# Side-chain edits in a nanobody against a bacterial thiamine-binding protein domain

The site poses a problem of mixed chemistry. Two helices, a short loop and a neighboring strand place small hydrophobic groups among amides, hydroxyls and charges. A binder has to cover the nonpolar patches while compensating any polar group that it shields from water.

The target is a bacterial thiamine-binding protein domain-containing protein, with the sequence: MSVIAELSIFPMDKGVSMSPYVARVVTVIKQSGLAYDFGPMGTTVEGDWDEVMQTVSACYKELEKDCDRIYLTLKVDSRKGRTNGLKGKTDSVAAKLEK

The starting nanobody (VHH) has the sequence: QVQLVESGGGVVQTGDSLMLSCTVSGHSVKIYTVGWFRQTPRKQREFVAAIRLLVDRKIYGNSVKGRFTVSRDNAKNMVYLRMNSLKPEDTAVYFCAVSLDADADYDDPDDYDYWGQGTQVTVSS

The two are predicted to dock like this:
């Protein structure tokens, strides 16, 4: 089954110095190889359940290295028969996300 | 700079198993993906397998899925390719490669930054 998940994760103990932590999470999501899209309240990721949850786990573990308090929300829509809900053609947008 | 050295190649019989090793050395450069490719005289490097290190995801080419396994040993800075049920079609020079770009395509050779020199695998009928 295809899963589309909306993920929001950030440290609660860093105040205004959040940007480096957000960048590390984005790098993990890029590494996942899954289709993703940035939204105003979080990142949407699409894959099968195991792929999506593996990615969510890696995001948490990345921040766990040096954050004392982490807030994570996850909303999941699972649907039989969906493929490539977030993927268009392989365009340069996903490949051109730098950093 | 990163240096890659493959080992473990050789001549084997159809149905045999073989394990290739890739030693990855270099200064403090963040490596995100390790890939295995193979090349015959036909020119195009064929994607074999990859591991995305931050998410520990293993990806396999269709022609090797179910027969080959990629793994790593971080303590030894090594990546392995175990090849089971070898066929004459698997005869090739095998390369390991690394990408320093977290967003690289795992199956595009142009997205890999450093390459080993290759090790020959020959599978006899």
């Amino acid at each position: 089954m295809s899963v589309i998940a909306e993920l929001s994760i950030f440290p609660m103990d860093k105040g205004v110095s959040m940007s480096p932590y957000v960048a590390r999470v984005v790098t993990v999501i890029k590494q996942s190889g899954l289709a993703y899209d940035f939204g105003p309240m979080g990142t949407t990721v699409e894959g099968d359940w195991d792929e999506v949850m593996q990615t969510v786990s890696a995001c948490y573990k990345e921040l766990e290295k040096d954050c004392d308090r982490i807030y994570l929300t996850l909303k999941v829509d699972s649907r039989k028969g969906r493929t490539n809900g977030l993927k268009g053609k392989t365009d340069s947008v996903a490949a051109k996300l730098e950093k | 700079q990163v240096q890659l050295v493959e080992s473990g190649g050789g001549v084997v019989q159809t149905g045999d198993s073989l394990m290739l090793s890739c030693t990855v050395s270099g200064h403090s450069v963040k490596i995100y993906t390790v890939g295995w490719f193979r090349q015959t005289p036909r020119k195009q490097r064929e994607f074999v397998a990859a591991i995305r290190l931050l998410v520990d995801r293993k990806i396999y080419g269709n022609s090797v899925k179910g027969r080959f396994t990629v793994s790593r040993d971080n303590a030894k800075n090594m990546v392995y390719l175990r090849m089971n049920s070898l066929k004459p079609e698997d005869t090739a020079v095998y390369f390991c490669a690394v990408s320093l770009d977290a967003d690289a395509d795992y199956d595009d050779p142009d997205d890999y930054d450093y390459w080993g020199q290759g090790t020959q695998v020959t599978v006899s009928s």

Numbering is sequential along each chain and follows no antibody scheme. Every structure and every effect on binding comes from computational prediction, and none is measured. Each trial edits the incumbent, the best design so far, and is compared with it. Edited positions always belong to the binder.

## Trial 1. p.Ala102Asp

Ala102, in CDR3, only grazes the target's Thr27, Lys30 and Gln31. The p.Ala102Asp variant is predicted to reduce binding relative to the incumbent, and is dropped. It has no reliable modelled pose. Despite the nearby lysine, a carboxylate may be too costly to strip of water against this helix.

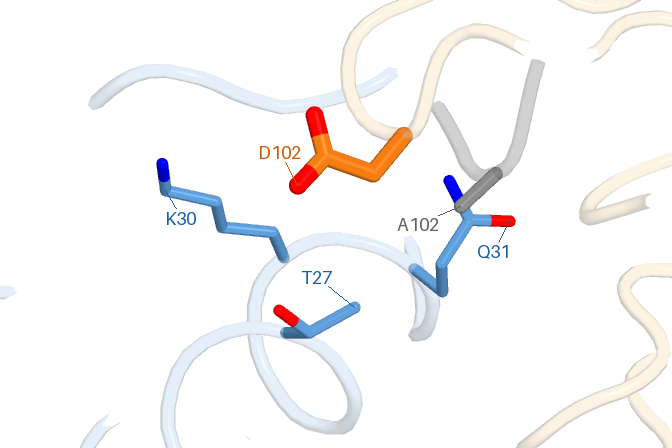
Close-up of p.Ala102Asp with target Thr27, Lys30 and Gln31, showing the old side chain in gray, the new one in orange and target residues in blue. Throughout, dashed lines are the polar contacts of just the one model drawn; the text follows the consensus of the predictions, so the two can differ.

## Trial 2. p.Leu54Met and p.Asp103Glu

Leu54, in CDR2, rests against the target's Thr27, Val28 and Gln31, with a backbone hydrogen bond to Gln31. Asp103, in CDR3, lies against target Lys30. For p.Leu54Met with p.Asp103Glu, the computed binding verdict is favorable, and both edits enter the incumbent.

Met54 preserves the leucine's contacts, while Glu103 stays against Lys30 and adds a hydrogen bond to target Tyr36. The extra methylene plausibly supplies the reach to that strand, although a better fit from the flexible methionine may also contribute.

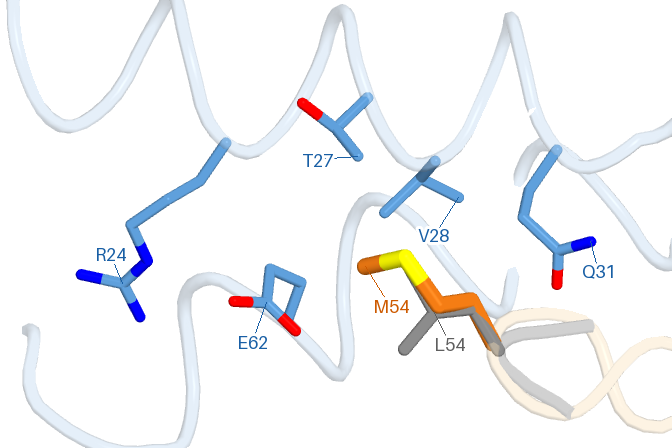
Close-up of p.Leu54Met with target Thr27, Val28 and Gln31.

## Trial 3. p.Ala102Gln

In the new incumbent, Ala102 makes a backbone hydrogen bond to target Gln31. Comparing p.Ala102Gln with the incumbent gives the incumbent a large predicted advantage. The variant cannot be placed with confidence. Glutamine is neutral, so the difficulty it shares with aspartate may be polarity or shape more than charge.

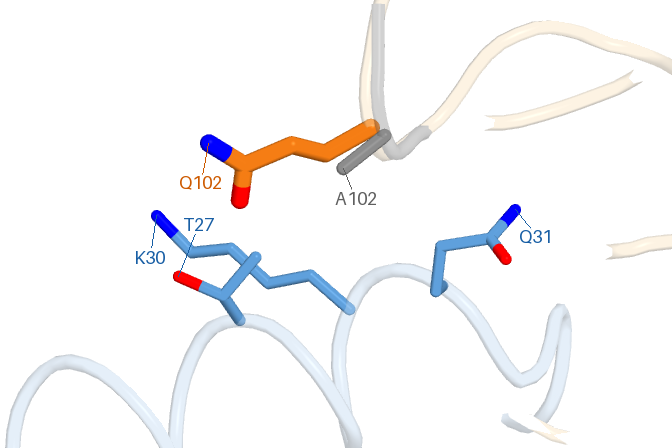
Close-up of p.Ala102Gln with target Thr27, Lys30 and Gln31.

## Trial 4. p.Tyr32Gln and p.Arg52Thr

Tyr32, in CDR1, covers the target's Thr27 and Gln31 and hydrogen-bonds to Gln31 through its backbone. Arg52, in CDR2, also leans on Gln31. Together, p.Tyr32Gln and p.Arg52Thr sharply reduce predicted binding and are discarded. No dependable pose emerges. Both edits remove bulk around Gln31, which may leave it poorly enclosed, but their effects cannot be separated.

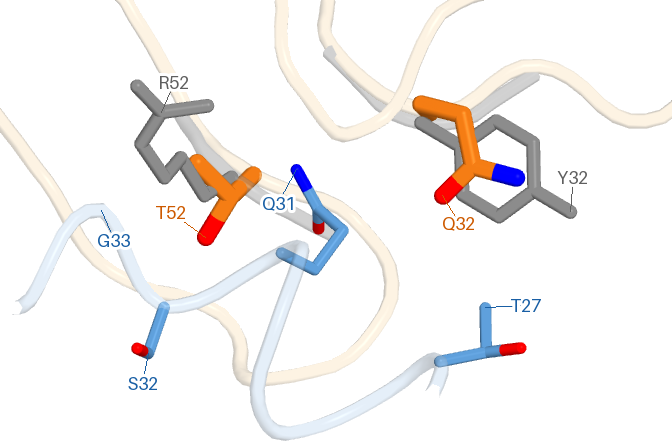
Close-up of p.Tyr32Gln and p.Arg52Thr with target Thr27, Gln31, Ser32 and Gly33.

## Trial 5. p.Ala102Val

Ala102 still meets the target through its backbone hydrogen bond to Gln31. For p.Ala102Val, the predicted binding verdict is favorable, and the variant becomes the incumbent.

Val102 sits against target Thr27, Lys30 and Gln31 in place of that bond. Binder Arg52 gains contact with target Gly33, while binder Tyr32 loses contact with Thr27. A compact hydrophobe probably suits the threonine methyl and the aliphatic stems of lysine and glutamine, which would also explain why aspartate and glutamine fare poorly at position 102.

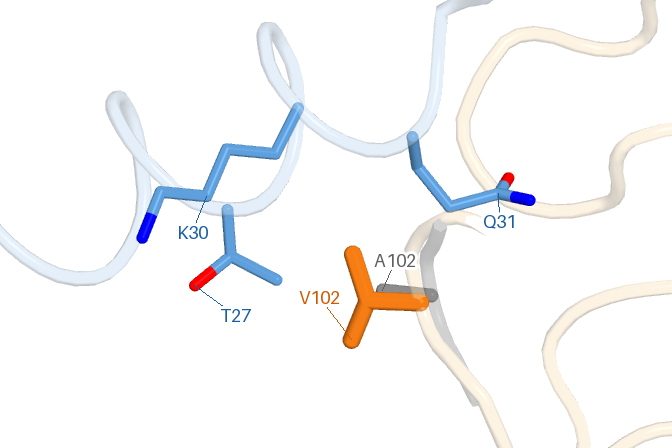
Close-up of p.Ala102Val with target Thr27, Lys30 and Gln31.

## Trial 6. p.Asp56Gly

Asp56, in CDR2, hydrogen-bonds to target Gln54 through its backbone. Between p.Asp56Gly and the incumbent, the modelled binding advantage goes to the incumbent. Gly56 keeps the bond, but binder Arg52 loses contact with target Gly33, and binder Leu53 loses its backbone hydrogen bond to target Gln31. Glycine may loosen the loop that positions these residues.

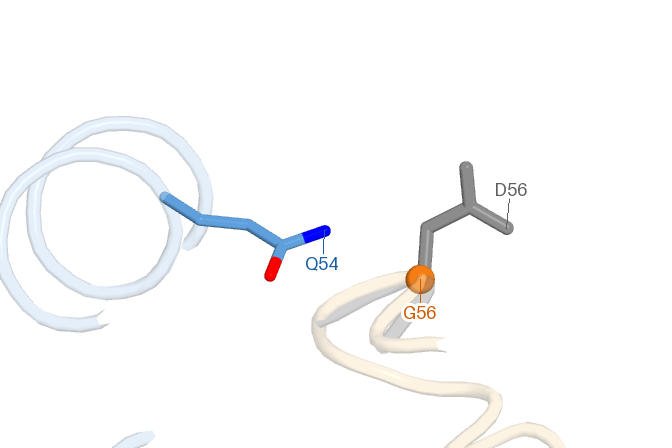
Close-up of p.Asp56Gly with target Gln54.

## Trial 7. p.Arg52Gly

Arg52 now lies along the target's Gln31, Ser32 and Gly33 and forms a salt bridge with target Asp91. The p.Arg52Gly edit greatly reduces predicted binding and is not retained. The model finds no convincing pose. This single edit suggests that the arginine matters in itself, probably by covering the end of the helix, though glycine may also slacken CDR2.

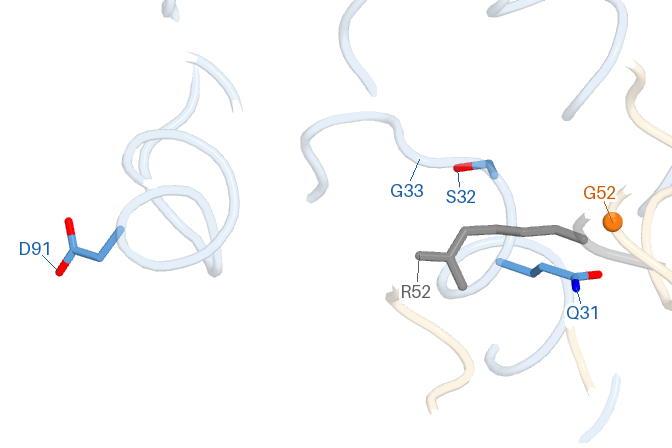
Close-up of p.Arg52Gly with target Gln31, Ser32, Gly33 and Asp91.

## Trial 8. p.Arg52Thr and p.Val55His

Arg52 has the contacts just described. Val55, in CDR2, nestles against the target's Ser32 and Ala58, with a backbone hydrogen bond to target Gln54. For p.Arg52Thr with p.Val55His, the computed binding verdict is strongly unfavorable, and the incumbent stands. The variant's placement is uncertain. Losing the arginine could suffice, but an imidazole may also crowd the space between the helices.

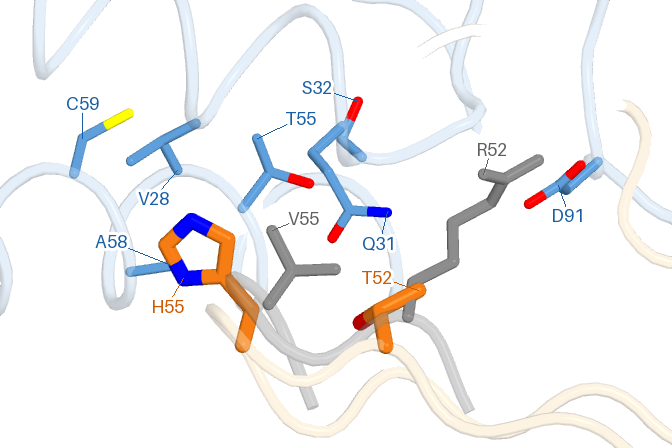
Close-up of p.Val55His and p.Arg52Thr with target Gln31, Ser32, Ala58 and Asp91.

## Trial 9. p.Met54His and p.Arg57His

Met54 covers the target's Thr27, Val28 and Gln31. Arg57, in CDR2, hydrogen-bonds to the backbone of target Ser32 and lies against target Leu34 and Glu51. Set against p.Met54His with p.Arg57His, the incumbent holds a large predicted advantage. No reliable pose results. Histidine offers neither methionine's pliable nonpolar surface nor arginine's reach, and either loss could be responsible.

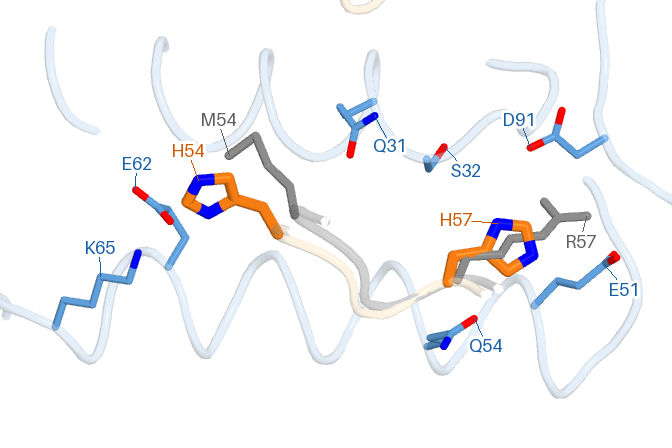
Close-up of p.Arg57His and p.Met54His with target Gln31, Ser32, Glu51 and Gln54.

## Trial 10. p.Asp105Asn and p.Tyr106Pro

In CDR3, Asp105 forms a salt bridge with target Lys89, and Tyr106 rests against target Asp91. Together, p.Asp105Asn and p.Tyr106Pro improve predicted binding, and both are carried forward.

Neither new residue touches the target consistently, while binder Arg52 gains a hydrogen bond to the backbone of target Gln31. The contacts do not readily explain the gain. Proline may stiffen CDR3, or releasing these peripheral contacts may let the main interface settle, but neither edit is tested alone.

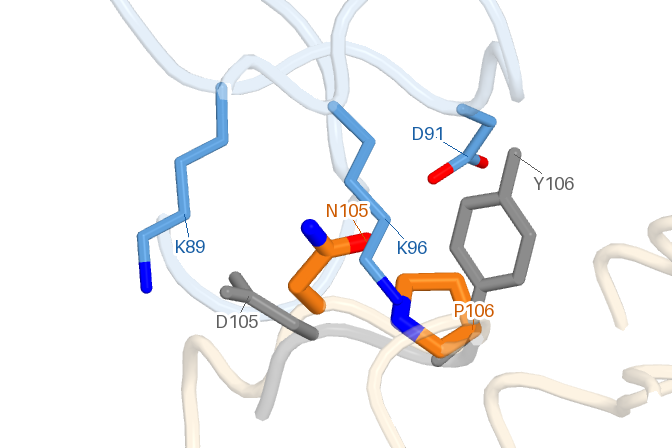
Close-up of p.Asp105Asn and p.Tyr106Pro with target Lys89, Asp91 and Lys96.

## Trial 11. p.Arg57Asn

Arg57 now hydrogen-bonds to the target backbone at Ser32 and Glu51, and also to target Gln54 and Thr55, while lying against Leu34 and Glu51. For p.Arg57Asn, the modelled binding verdict is unfavorable, so arginine stays.

Asn57 retains only the Ser32 bond. Binder Val55 gains contact with target Gln54, but binder Arg52 loses target Gly33. Asparagine seems too short, and too limited as a donor, to bridge the two helices.

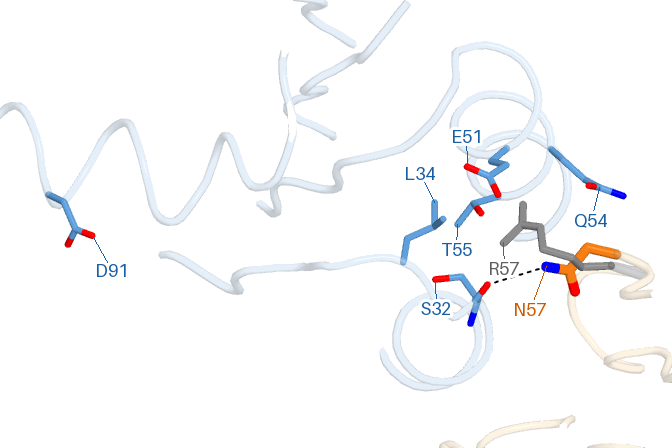
Close-up of p.Arg57Asn with target Ser32, Leu34, Glu51, Gln54 and Thr55.

## Trial 12. p.Arg52Thr and p.Arg57Thr

Arg52 bonds to the backbone of target Gln31 and covers Gln31 and Gly33, while Arg57 links the target helices. Comparing p.Arg52Thr plus p.Arg57Thr with the incumbent strongly favors the incumbent in predicted binding.

The pose shifts. Thr52 holds only target Gln31, and Thr57 only target Ser32. Binder Val55 gains contact with target Val28, Gln31 and Gln54, but binder Glu103 loses its bond to target Tyr36. Short side chains apparently preserve the nearest hydrogen bonds while giving up the more distant contacts.

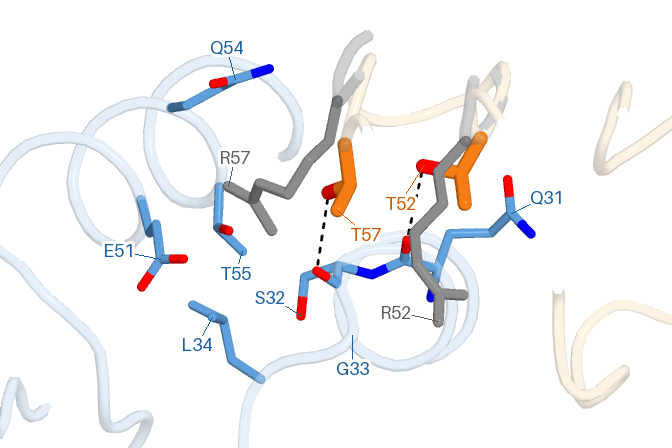
Close-up of p.Arg57Thr and p.Arg52Thr with target Gln31, Ser32, Gly33, Glu51 and Gln54.

## Trial 13. p.Arg57Lys and p.Glu103Tyr

Arg57 carries its hydrogen-bond network, and Glu103 touches target Lys30 and bonds to target Tyr36. Combining p.Arg57Lys with p.Glu103Tyr markedly reduces predicted binding, and neither edit is kept. The pose is unresolved. Lysine conserves charge but lacks the planar array of guanidinium donors, while tyrosine replaces a carboxylate with a bulky ring. Either could account for the loss.

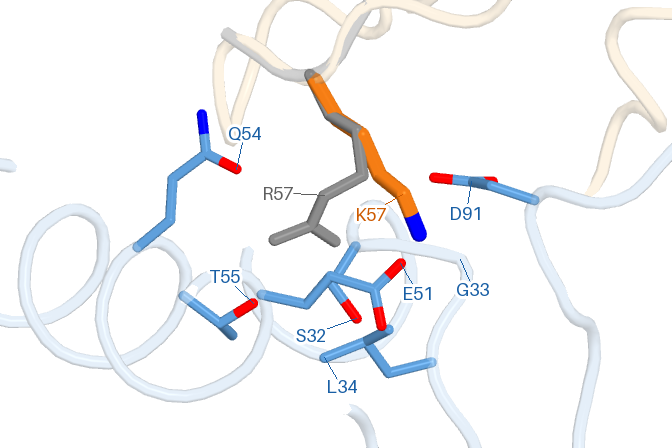
Close-up of p.Arg57Lys with target Ser32, Glu51, Gln54 and Thr55.

## Trial 14. p.Tyr32Asn and p.Val55His

Tyr32 again covers the target's Thr27 and Gln31, and Val55 sits against target Ser32 and Ala58. For p.Tyr32Asn with p.Val55His, the computed binding verdict is strongly unfavorable, leaving the incumbent in place. No trustworthy pose is obtained. Lost aromatic surface and crowding between the helices are both plausible causes, and the pairing cannot distinguish them.

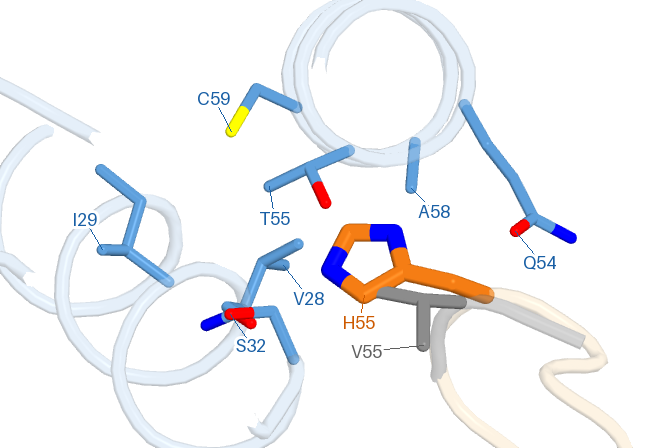
Close-up of p.Val55His with target Val28, Ser32, Thr55 and Ala58.

## Trial 15. p.Arg52Asn and p.Asp56Tyr

Arg52 engages the target's Gln31 and Gly33, and the Asp56 backbone bonds to target Gln54. Between p.Arg52Asn with p.Asp56Tyr and the incumbent, the predicted advantage lies heavily with the incumbent. The variant does not settle into a credible pose. Shortening residue 52 may be explanation enough, so little can be inferred about tyrosine at 56.

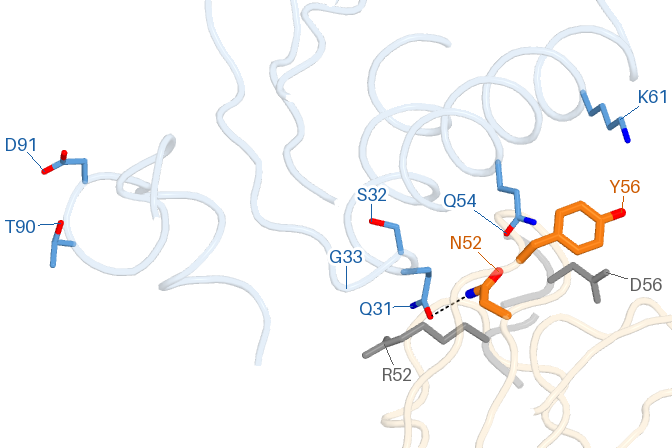
Close-up of p.Arg52Asn and p.Asp56Tyr with target Gln31, Gly33 and Gln54.

## Trial 16. p.Asp107Leu

Asp107, in CDR3, makes no persistent contact with the target. The p.Asp107Leu edit does essentially nothing to predicted binding and is not adopted. Leu107 likewise stays unengaged, which probably explains why exchanging a charge for a hydrophobe matters so little here.

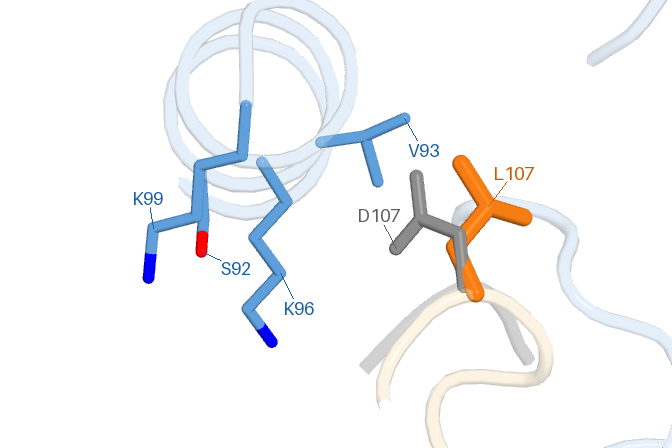
Close-up of p.Asp107Leu with target Ser92, Val93, Lys96 and Lys99.

## Trial 17. p.Arg52Trp and p.Glu103Gln

Arg52 lies over the target's Gln31 and Gly33, and Glu103 spans target Lys30 and Tyr36. For p.Arg52Trp with p.Glu103Gln, the modelled binding verdict is strongly unfavorable, and both edits are set aside. The pose cannot be assigned with confidence. A rigid indole may be unable to follow arginine's path, and glutamine removes the negative charge beside Lys30. Their shares are unknown.

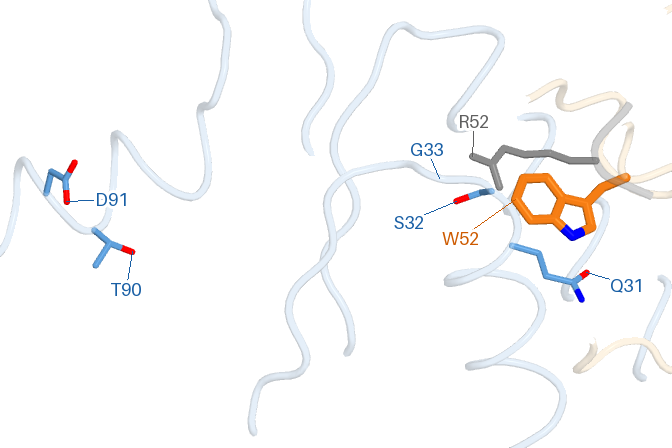
Close-up of p.Arg52Trp with target Gln31, Ser32 and Gly33.

## Trial 18. p.Tyr32His and p.Pro106Ser

Tyr32 rests on the target's Thr27 and Gln31, whereas Pro106 has no lasting target contact. Against p.Tyr32His with p.Pro106Ser, the incumbent has a large computed advantage.

His32 keeps Gln31 but loses Thr27, and Ser106 forms hydrogen bonds to target Asp91. Binder Arg57 gains a salt bridge to target Glu51 but gives up lying against it, along with its bonds to the Glu51 backbone and target Gln54. The new polar contacts apparently do not compensate for a smaller ring, a looser loop, or both.

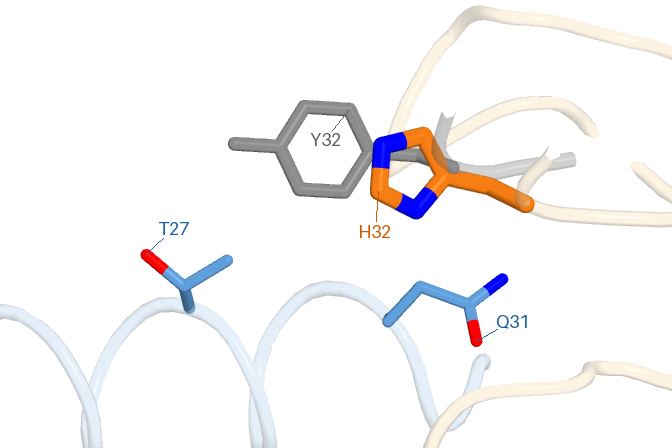
Close-up of p.Tyr32His with target Thr27 and Gln31.

## Trial 19. p.Arg52Tyr and p.Asp107Gln

Arg52 covers the target's Gln31 and Gly33 and bonds to the Gln31 backbone, while Asp107 has no stable partner on the target. Together, p.Arg52Tyr and p.Asp107Gln greatly reduce predicted binding and are discarded.

Tyr52 still covers both residues but lacks the hydrogen bond, and Gln107 remains unengaged. Since position 107 tolerates leucine, the arginine replacement is the likelier cause, suggesting that coverage alone is insufficient at 52.

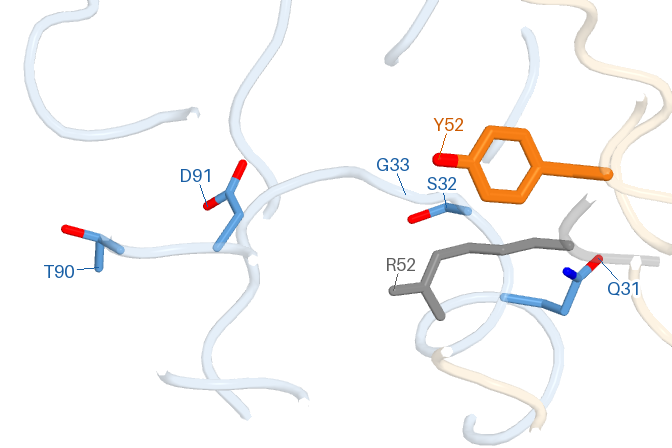
Close-up of p.Arg52Tyr with target Gln31, Ser32 and Gly33.

## The final design

The best design overall comes from trial 10 and carries p.Leu54Met, p.Ala102Val, p.Asp103Glu, p.Asp105Asn and p.Tyr106Pro. It is predicted to bind far better than the starting nanobody, and its interface is modelled with confidence.

Its sequence is: QVQLVESGGGVVQTGDSLMLSCTVSGHSVKIYTVGWFRQTPRKQREFVAAIRLMVDRKIYGNSVKGRFTVSRDNAKNMVYLRMNSLKPEDTAVYFCAVSLDVEANPDDPDDYDYWGQGTQVTVSS

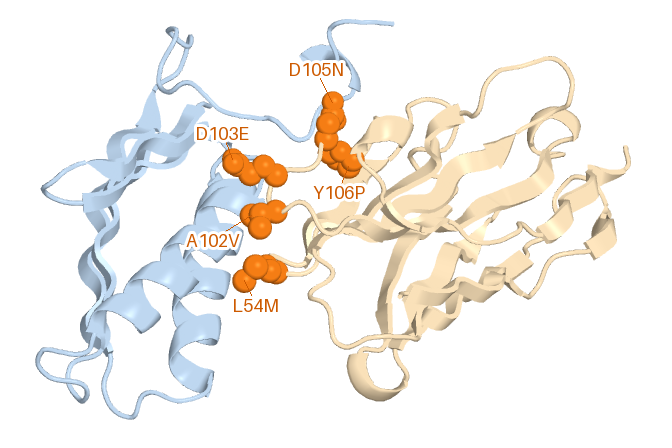
The whole final complex, with the target in pale blue, the binder in pale orange and side chains that differ from the start as orange spheres.

## What the predictions favor

The predictions favor a binder that encloses target Gln31, here through binder Tyr32, Thr33, Arg52, Leu53, Met54 and Val102. The target's Thr27, Val28 and the stem of Lys30 appear to suit nonpolar partners, with valine at binder position 102 and methionine at 54. Tyrosine at 32 and a compact valine at 55 are worth retaining, although their replacements are tested only alongside other edits.

Arginine is favored at both 52 and 57, probably because it combines length with hydrogen-bond donors. Binder Arg52 follows the end of the first helix, and Arg57 ties target Ser32 to Glu51, Gln54 and Thr55 on the second. At the edge, binder Glu103 is long enough to reach target Tyr36.

The predictions argue against aspartate or glutamine at binder position 102, glycine at 56 and replacement of either arginine. They give no reason to pursue CDR3 contacts with target Lys89 or Asp91, since the best design, with Asn105 and Pro106, does without them.